A nanobody against a HEPN domain-containing protein

The starting design was a nanobody (VHH) of 125 residues, modeled with its CDR3 loop lying across helices and a neighboring loop of a HEPN domain-containing protein from Mycobacteriaceae.

Target sequence: MPQAWKPGRETIADLIERRHLERISGDAANGTYLGREATQRLSGARAALEADPAGAFALAYDALRQAVTALLVQQGLRPRSEGGHIAIVEAVQAQFGDAFGPLNSMRRVRNQLEYPRNPSDLDIDRSDAQAAIDTAQRLIEAAERLMPELGMWRPD

Starting design: QVQLQESGGGLVQAGGSLRLSCAASGRVSSIQVGGWYRQAPGKEREFVATINSGGRTNYADSVKGRFTISRDNAKNTVYLQMNSLKPEDTAVYYCAADPHLLLRRGRSEEIFEYWGQGTQVTVSS

Structure prediction before any mutation:
Amino acid sequence: MPQAWKPGRETIADLIERRHLERISGDAANGTYLGREATQRLSGARAALEADPAGAFALAYDALRQAVTALLVQQGLRPRSEGGHIAIVEAVQAQFGDAFGPLNSMRRVRNQLEYPRNPSDLDIDRSDAQAAIDTAQRLIEAAERLMPELGMWRPD
Amino acid sequence: QVQLQESGGGLVQAGGSLRLSCAASGRVSSIQVGGWYRQAPGKEREFVATINSGGRTNYADSVKGRFTISRDNAKNTVYLQMNSLKPEDTAVYYCAADPHLLLRRGRSEEIFEYWGQGTQVTVSS
Repeated sequence: MPQAWKPGRETIADLIERRHLERISGDAANGTYLGREATQRLSGARAALEADPAGAFALAYDALRQAVTALLVQQGLRPRSEGGHIAIVEAVQAQFGDAFGPLNSMRRVRNQLEYPRNPSDLDIDRSDAQAAIDTAQRLIEAAERLMPELGMWRPD
Repeated sequence: QVQLQESGGGLVQAGGSLRLSCAASGRVSSIQVGGWYRQAPGKEREFVATINSGGRTNYADSVKGRFTISRDNAKNTVYLQMNSLKPEDTAVYYCAADPHLLLRRGRSEEIFEYWGQGTQVTVSS
């Protein structure tokens, strides 16, 4: 029987109070569809790798972000757009520690790809993108193993 | 929680050498990308060198041939060997690290999650 995940309770409560996360219930509190989308997104990253390593990197980041978002949604915690990707990072770090630490590192790189200050900020080659894909695959599998352990989040 | 501590700065005459060290501590098993940046008084912080976990290095044009970045994975430490120092190299040198990603040409300081407090290097004429 899945139970409420206890680590990070105060941080999650703060994120809800700041409206970076919202509580949801019922059919919406089911992260399995985001887990499947994460797998599909990672397949897209592999397909893009040779033609567009920077794009492949961004897709690998999105796949991982979707997988960790699935962990939050499974607990009835939905990220709001106002919180941005950083709220997901904060929540996951509070609940799972450094297990998903590469998420924030990949987010910083993806932000450079989206908002470069100069052309050299876009220097992502095939090996960089492959490493991101391999990292995302490993962590998506870790998220899948965690999903059955997660029940609805509770403030107490 | 990773802490970076620089050491090895100081006063040296032009033409001299210094070796900077940046030791990572805390809950990190390894540094994937390490880097050095510097900031002279009244100037913007600028890129000096980076090294990834595979040993691939990247240098600012102004230091190529004089500076060598290296790493000791067993000690979780990144080094900057600075030879043929010039007064223009006078600056506070900052270590930066990311424990999670491999980058080929990481020049942007915004990709680094952890930063040291800086160590002063002063090169007198």

All structures and effects on binding were computed, not measured, and reflect how a predictive model judged the interface. Residues are numbered sequentially along each chain, not by an antibody scheme.

On the nonpolar side, binder H100 rested on target G101 and P102, and binder L102 on target A131, while binder L101, L103 and I111 gathered around target V109. On the polar side, binder D98 hydrogen-bonded to target S105, binder S108 and E110 to target Q112, and the backbone of binder R104 to target D128. Binder R105 and E110 formed salt bridges with target D123 and R117, respectively. Each step mutated the template, meaning the best design so far, and was compared with it.

Step 1 combined H100T and I111F, and its computed annotation was affinity-reducing. In the template, H100 lay on target G101 and P102, and I111 on target V109. The variant could not be placed reliably, so its contacts were unknown, and the loss could not be assigned to either mutation.

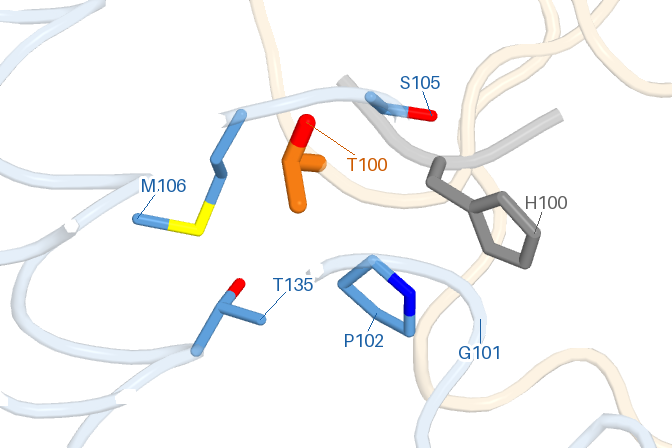
H100T is shown with the old side chain in gray, the new one in orange, and target G101, P102, S105, M106 and T135 in blue. Here and below, any dashes link polar atoms that lie close in one sampled model; the text goes by what most predictions agree on, which may be fewer bonds.

Step 2 introduced S108L, and predicted affinity for the target worsened. The serine had hydrogen-bonded to target Q112, which a leucine side chain cannot do. That may have been the cost, although the new complex was too uncertain to show it.

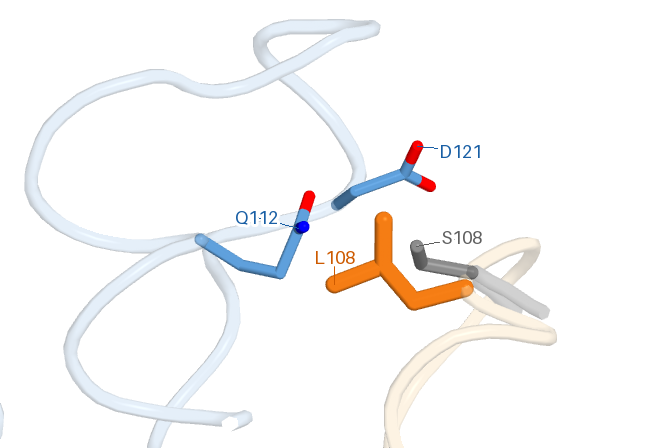
S108L is shown with target Q112 and D121.

In step 3, modeling suggested that D98N with S108V loosened binding relative to the template. Binder D98 had bonded to target S105, and binder S108 to target Q112. The mutations removed a charge from the first and a hydroxyl from the second, and no dependable pose emerged. Either could have mattered, and the starting design remained the template.

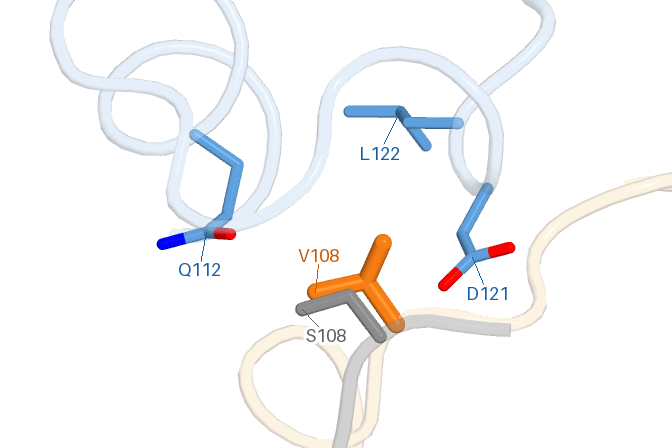
S108V is shown with target Q112, D121 and L122.

In step 4, the predicted outcome of L102A was a large gain in binding. The leucine had pressed against target A131, whereas the alanine only grazed target D128. Elsewhere, binder D98 gained a salt bridge with target R108. A plausible reading was that the leucine had crowded this spot, and that trimming it let the loop settle: a side chain can touch the target without helping. This variant became the template.

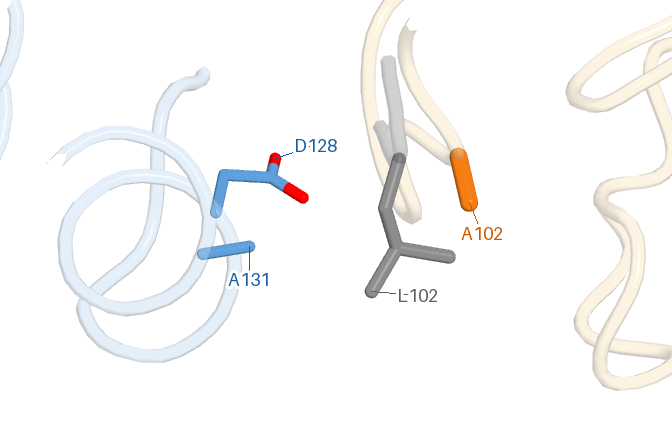
L102A is shown with target D128 and A131.

With A102H, in step 5, the predicted affinity fell. Histidine restored the contact with target A131 that alanine lacked. Binder L101 moved from target M106 to V109, and binder R105 lost its contact with target D125, although binder R107 settled against target D121. Bulk at position 102 seemed to displace its neighbors, and alanine was kept.

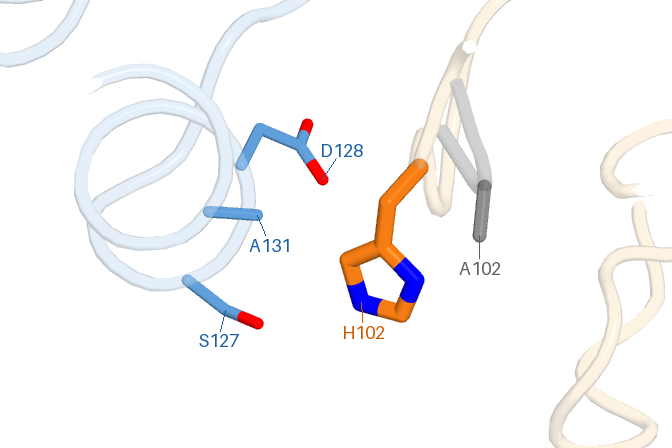
A102H is shown with target S127, D128 and A131.

In step 6, the model suggested that A102R strongly hindered recognition of the target. Arginine only brushed target D128 and A131, forming no salt bridge with the aspartate. Again binder L101 traded target M106 for V109, and binder R105 came away from target D125. Leucine, histidine and arginine differ widely in chemistry, yet all ranked below alanine, which pointed to size as the problem.

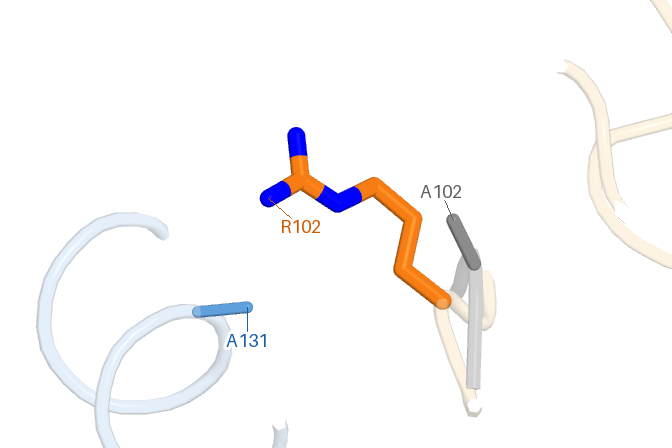
A102R is shown with target A131.

Step 7, L101S, was annotated in the prediction as strongly affinity-reducing. In the template, this leucine lay against target S105 and M106. Serine is short and polar, and probably could not replace that nonpolar packing, though the variant gave no trustworthy pose in which to check. The template kept its leucine.

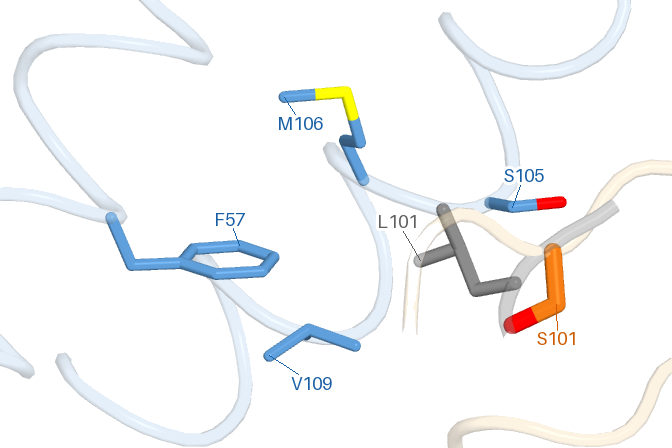
L101S is shown with target F57, S105, M106 and V109.

Step 8 introduced R107Y, and computed affinity worsened sharply. The arginine had made only glancing contact with target D121. Tyrosine lay against target S120 instead, and binder R105 lost its contact with target D125. A rigid, neutral ring may have suited this acidic target loop less well than a flexible, positive side chain.

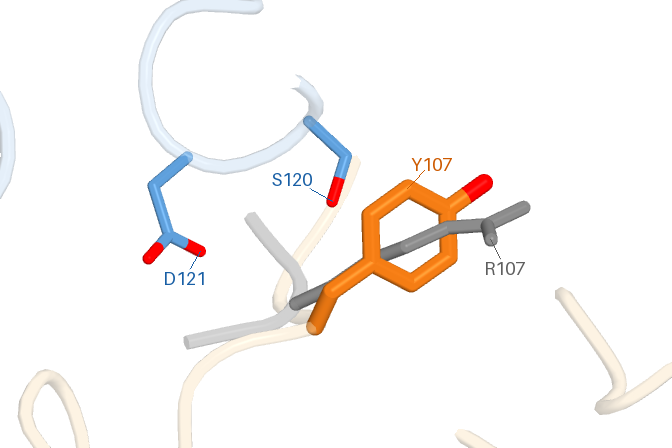
R107Y is shown with target S120 and D121.

In step 9, the modeled complex suggested that R107K left binding essentially unchanged. Lysine made no persistent contact with the target, so arginine's light touch on target D121 appeared dispensable. Taken with the tyrosine result, this suggested that charge or flexibility mattered more here than a specific side-chain contact. The template retained R107.

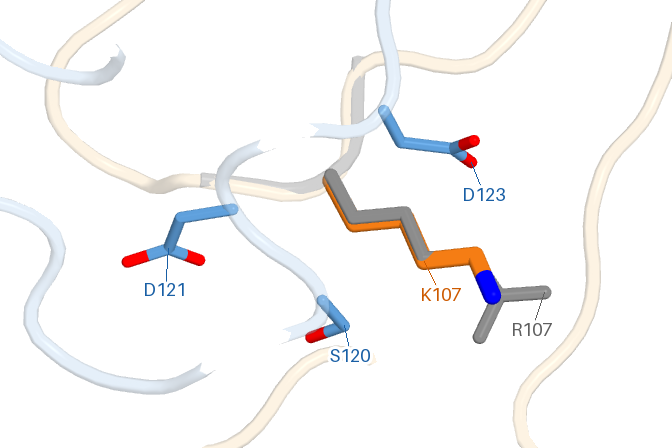
R107K is shown with target S120, D121 and D123.

In step 10, the predicted outcome of F112L was a loss of binding. Both side chains only skimmed target R108, so the direct contacts did not explain the result. Binder R105 again lost its contact with target D125, hinting that the phenylalanine helped to shape CDR3. It was kept.

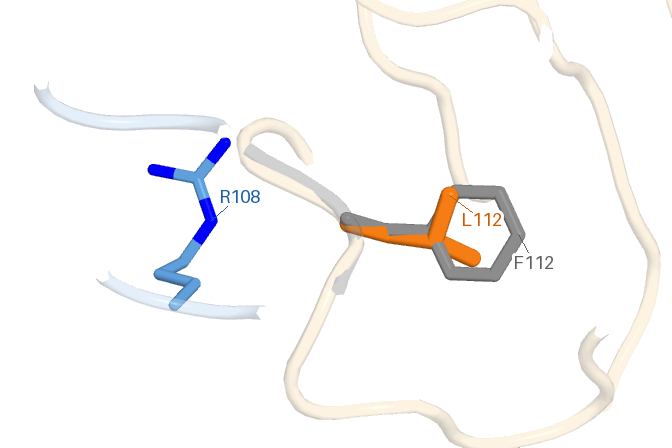
F112L is shown with target R108.

With V33L, in step 11, the predicted affinity rose. This position lay in CDR1, and neither valine nor leucine made lasting contact with the target. The change at the interface came in CDR3, where binder R104 now packed against target D128. The larger side chain may have supported that loop from within the nanobody. V33L joined L102A in the template.

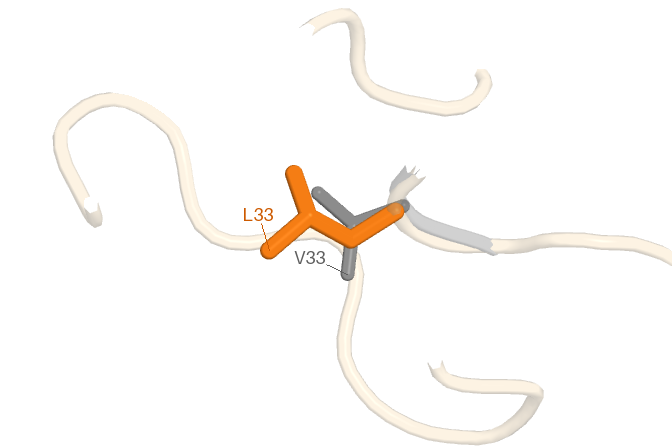
V33L is shown with no target residue near enough to be drawn.

In step 12, the model suggested that R104I hindered recognition of the target. The arginine had formed a salt bridge with target D125, and had both packed against target D128 and bonded to it through the backbone. Isoleucine kept only the backbone bond. This acidic patch therefore seemed to favor a long, positive side chain, and R104 stayed.

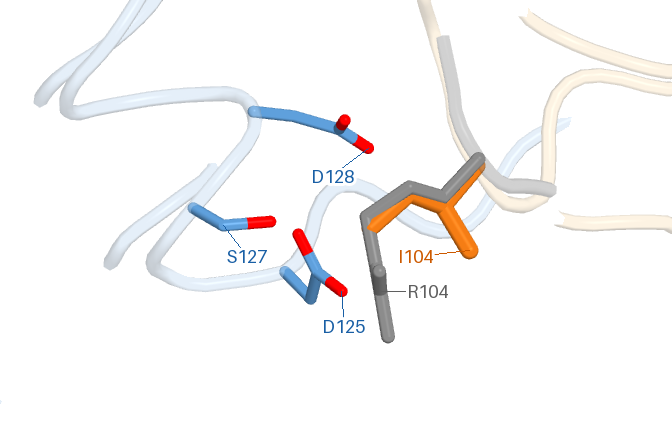
R104I is shown with target D125, S127 and D128.

For H100L, in step 13, the computed annotation was strongly affinity-reducing. The histidine had hydrogen-bonded to target D98 and covered target G101, P102 and S105. Leucine lay on target P102 and M106, and the binder shifted. Binder R104 lost its packing and backbone bond with target D128, and binder R107 lost a backbone bond with target D121. Position 100 thus appeared to help set the placement of the whole loop. The template was unchanged.

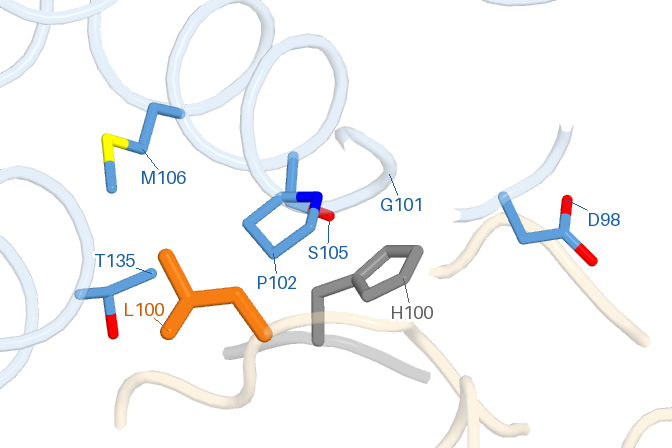
H100L is shown with target D98, G101, P102, S105, M106 and T135.

Step 14 introduced H100Y together with G106A, and predicted affinity improved. Tyrosine covered target G101, P102 and S105 as histidine had, though without the hydrogen bond to target D98. Alanine, like glycine before it, lightly touched target D121 and L122. Elsewhere, binder V28 came against target D98, binder R105 paired its backbone with that of target D123, and the backbone of binder E110 bonded to target R108.

A flat ring can lie close to a helix where glycine leaves the surface open, which may explain why histidine and tyrosine sat over target G101 while leucine did not. Alanine, for its part, may have stiffened CDR3. Neither mutation was tested alone, so the gain belonged to the pair, and both entered the template.

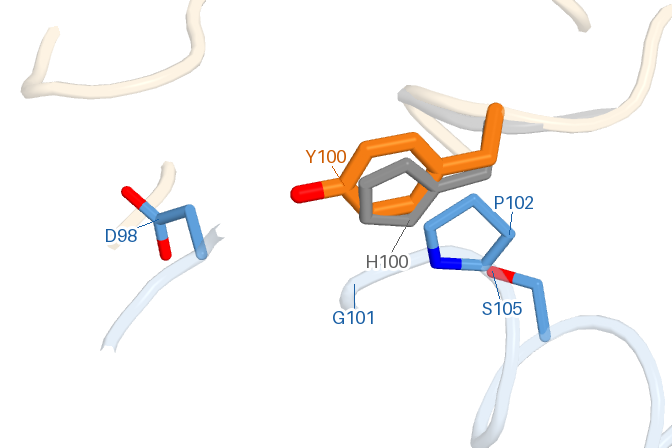
H100Y is shown with target D98, G101, P102 and S105.

In step 15, the modeled complex suggested that Y100S with L101H greatly loosened binding. Serine touched target P102 and hydrogen-bonded to target S105, but left target G101 uncovered. Histidine stayed on target S105 while exchanging target M106 for V109. Binder L103 gained contact with target V109 and I124, but binder V28 left target D98, and binder E110 and E113 lost their hydrogen bonds to target R108 and N104, respectively. Losing the ring, the leucine or both could have been responsible, and neither mutation was kept.

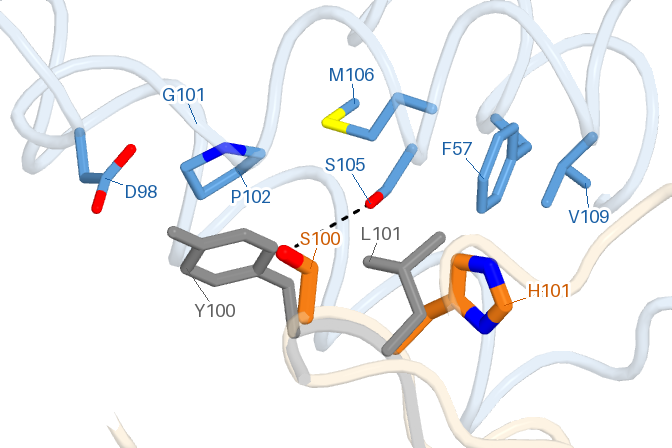
Y100S and L101H are shown with target F57, D98, G101, P102, S105, M106 and V109.

In step 16, the predicted outcome of S108N was no real change in binding. Asparagine preserved serine's hydrogen bond to target Q112 and its backbone pairing with target D121, and its extra packing on both brought no evident benefit. Set beside the earlier leucine and valine variants, this suggested that the position needed a side chain able to hydrogen-bond. The template retained serine.

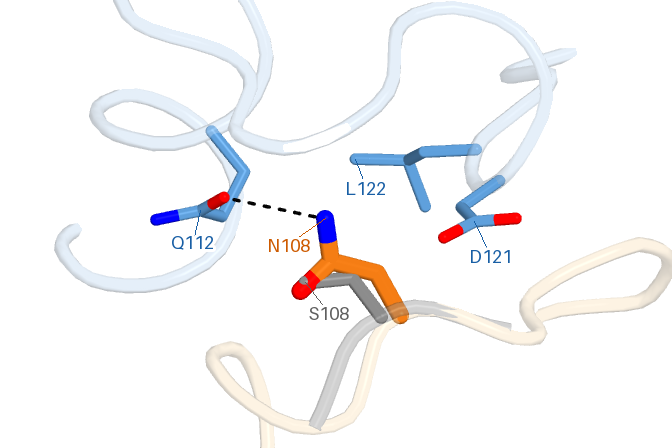
S108N is shown with target Q112, D121 and L122.

With R105K, in step 17, the predicted affinity stayed about where it was. Lysine reproduced arginine's salt bridge, packing and backbone bond with target D123, so either positive side chain seemed adequate. The template retained arginine.

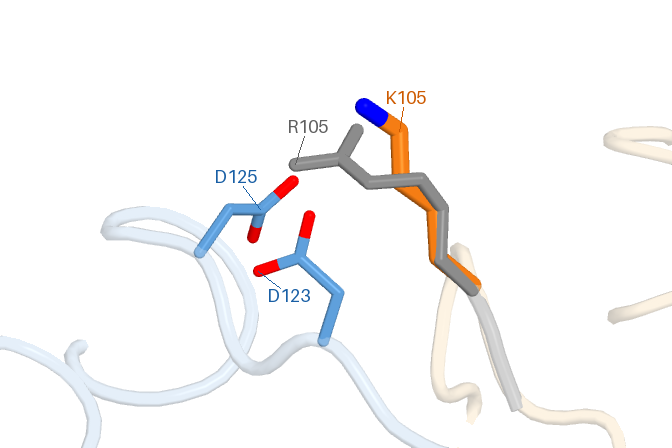
R105K is shown with target D123 and D125.

The best design overall was the template established in step 14, which carried V33L, H100Y, L102A and G106A. It ranked far above the starting design in predicted binding, and its interface was modeled with confidence.

Final design: QVQLQESGGGLVQAGGSLRLSCAASGRVSSIQLGGWYRQAPGKEREFVATINSGGRTNYADSVKGRFTISRDNAKNTVYLQMNSLKPEDTAVYYCAADPYLALRRARSEEIFEYWGQGTQVTVSS

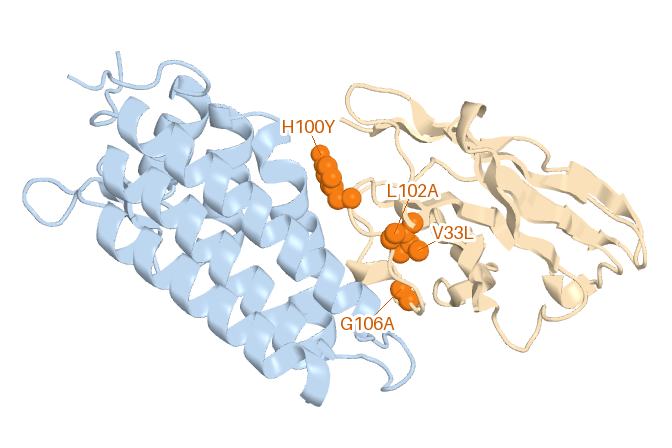
The whole final complex is shown with the target in pale blue, the binder in pale orange, and the side chains that differ from the start as orange spheres.

Against the target's helices, the predictions favored a flat ring at binder position 100, lying over target G101, P102 and S105, and a nonpolar leucine at 101, reaching target M106. Next to these they favored a small residue, alanine, at 102. Binder D98, I111 and E113 completed this face by meeting target S105, V109 and N104, respectively, and binder R27 and V28 in CDR1 met target D98, though none of these binder residues was tested on its own.

Along the acidic stretch from target D121 to D128, the predictions favored backbone hydrogen bonds accompanied by positive side chains: arginine at binder position 104, and arginine or lysine at 105 and 107. At binder position 108 they favored a small hydrogen-bonding partner for target Q112, either serine or asparagine. Binder L33 and F112 were preferred despite little or no contact, perhaps as supports for CDR3, while A106 was favored only as part of a pair with Y100. The binder changes to avoid, on these predictions, were bulk at 102, leucine in place of the ring at 100, a polar residue at 101, isoleucine at 104, tyrosine at 107, a nonpolar side chain at 108 and leucine at 112.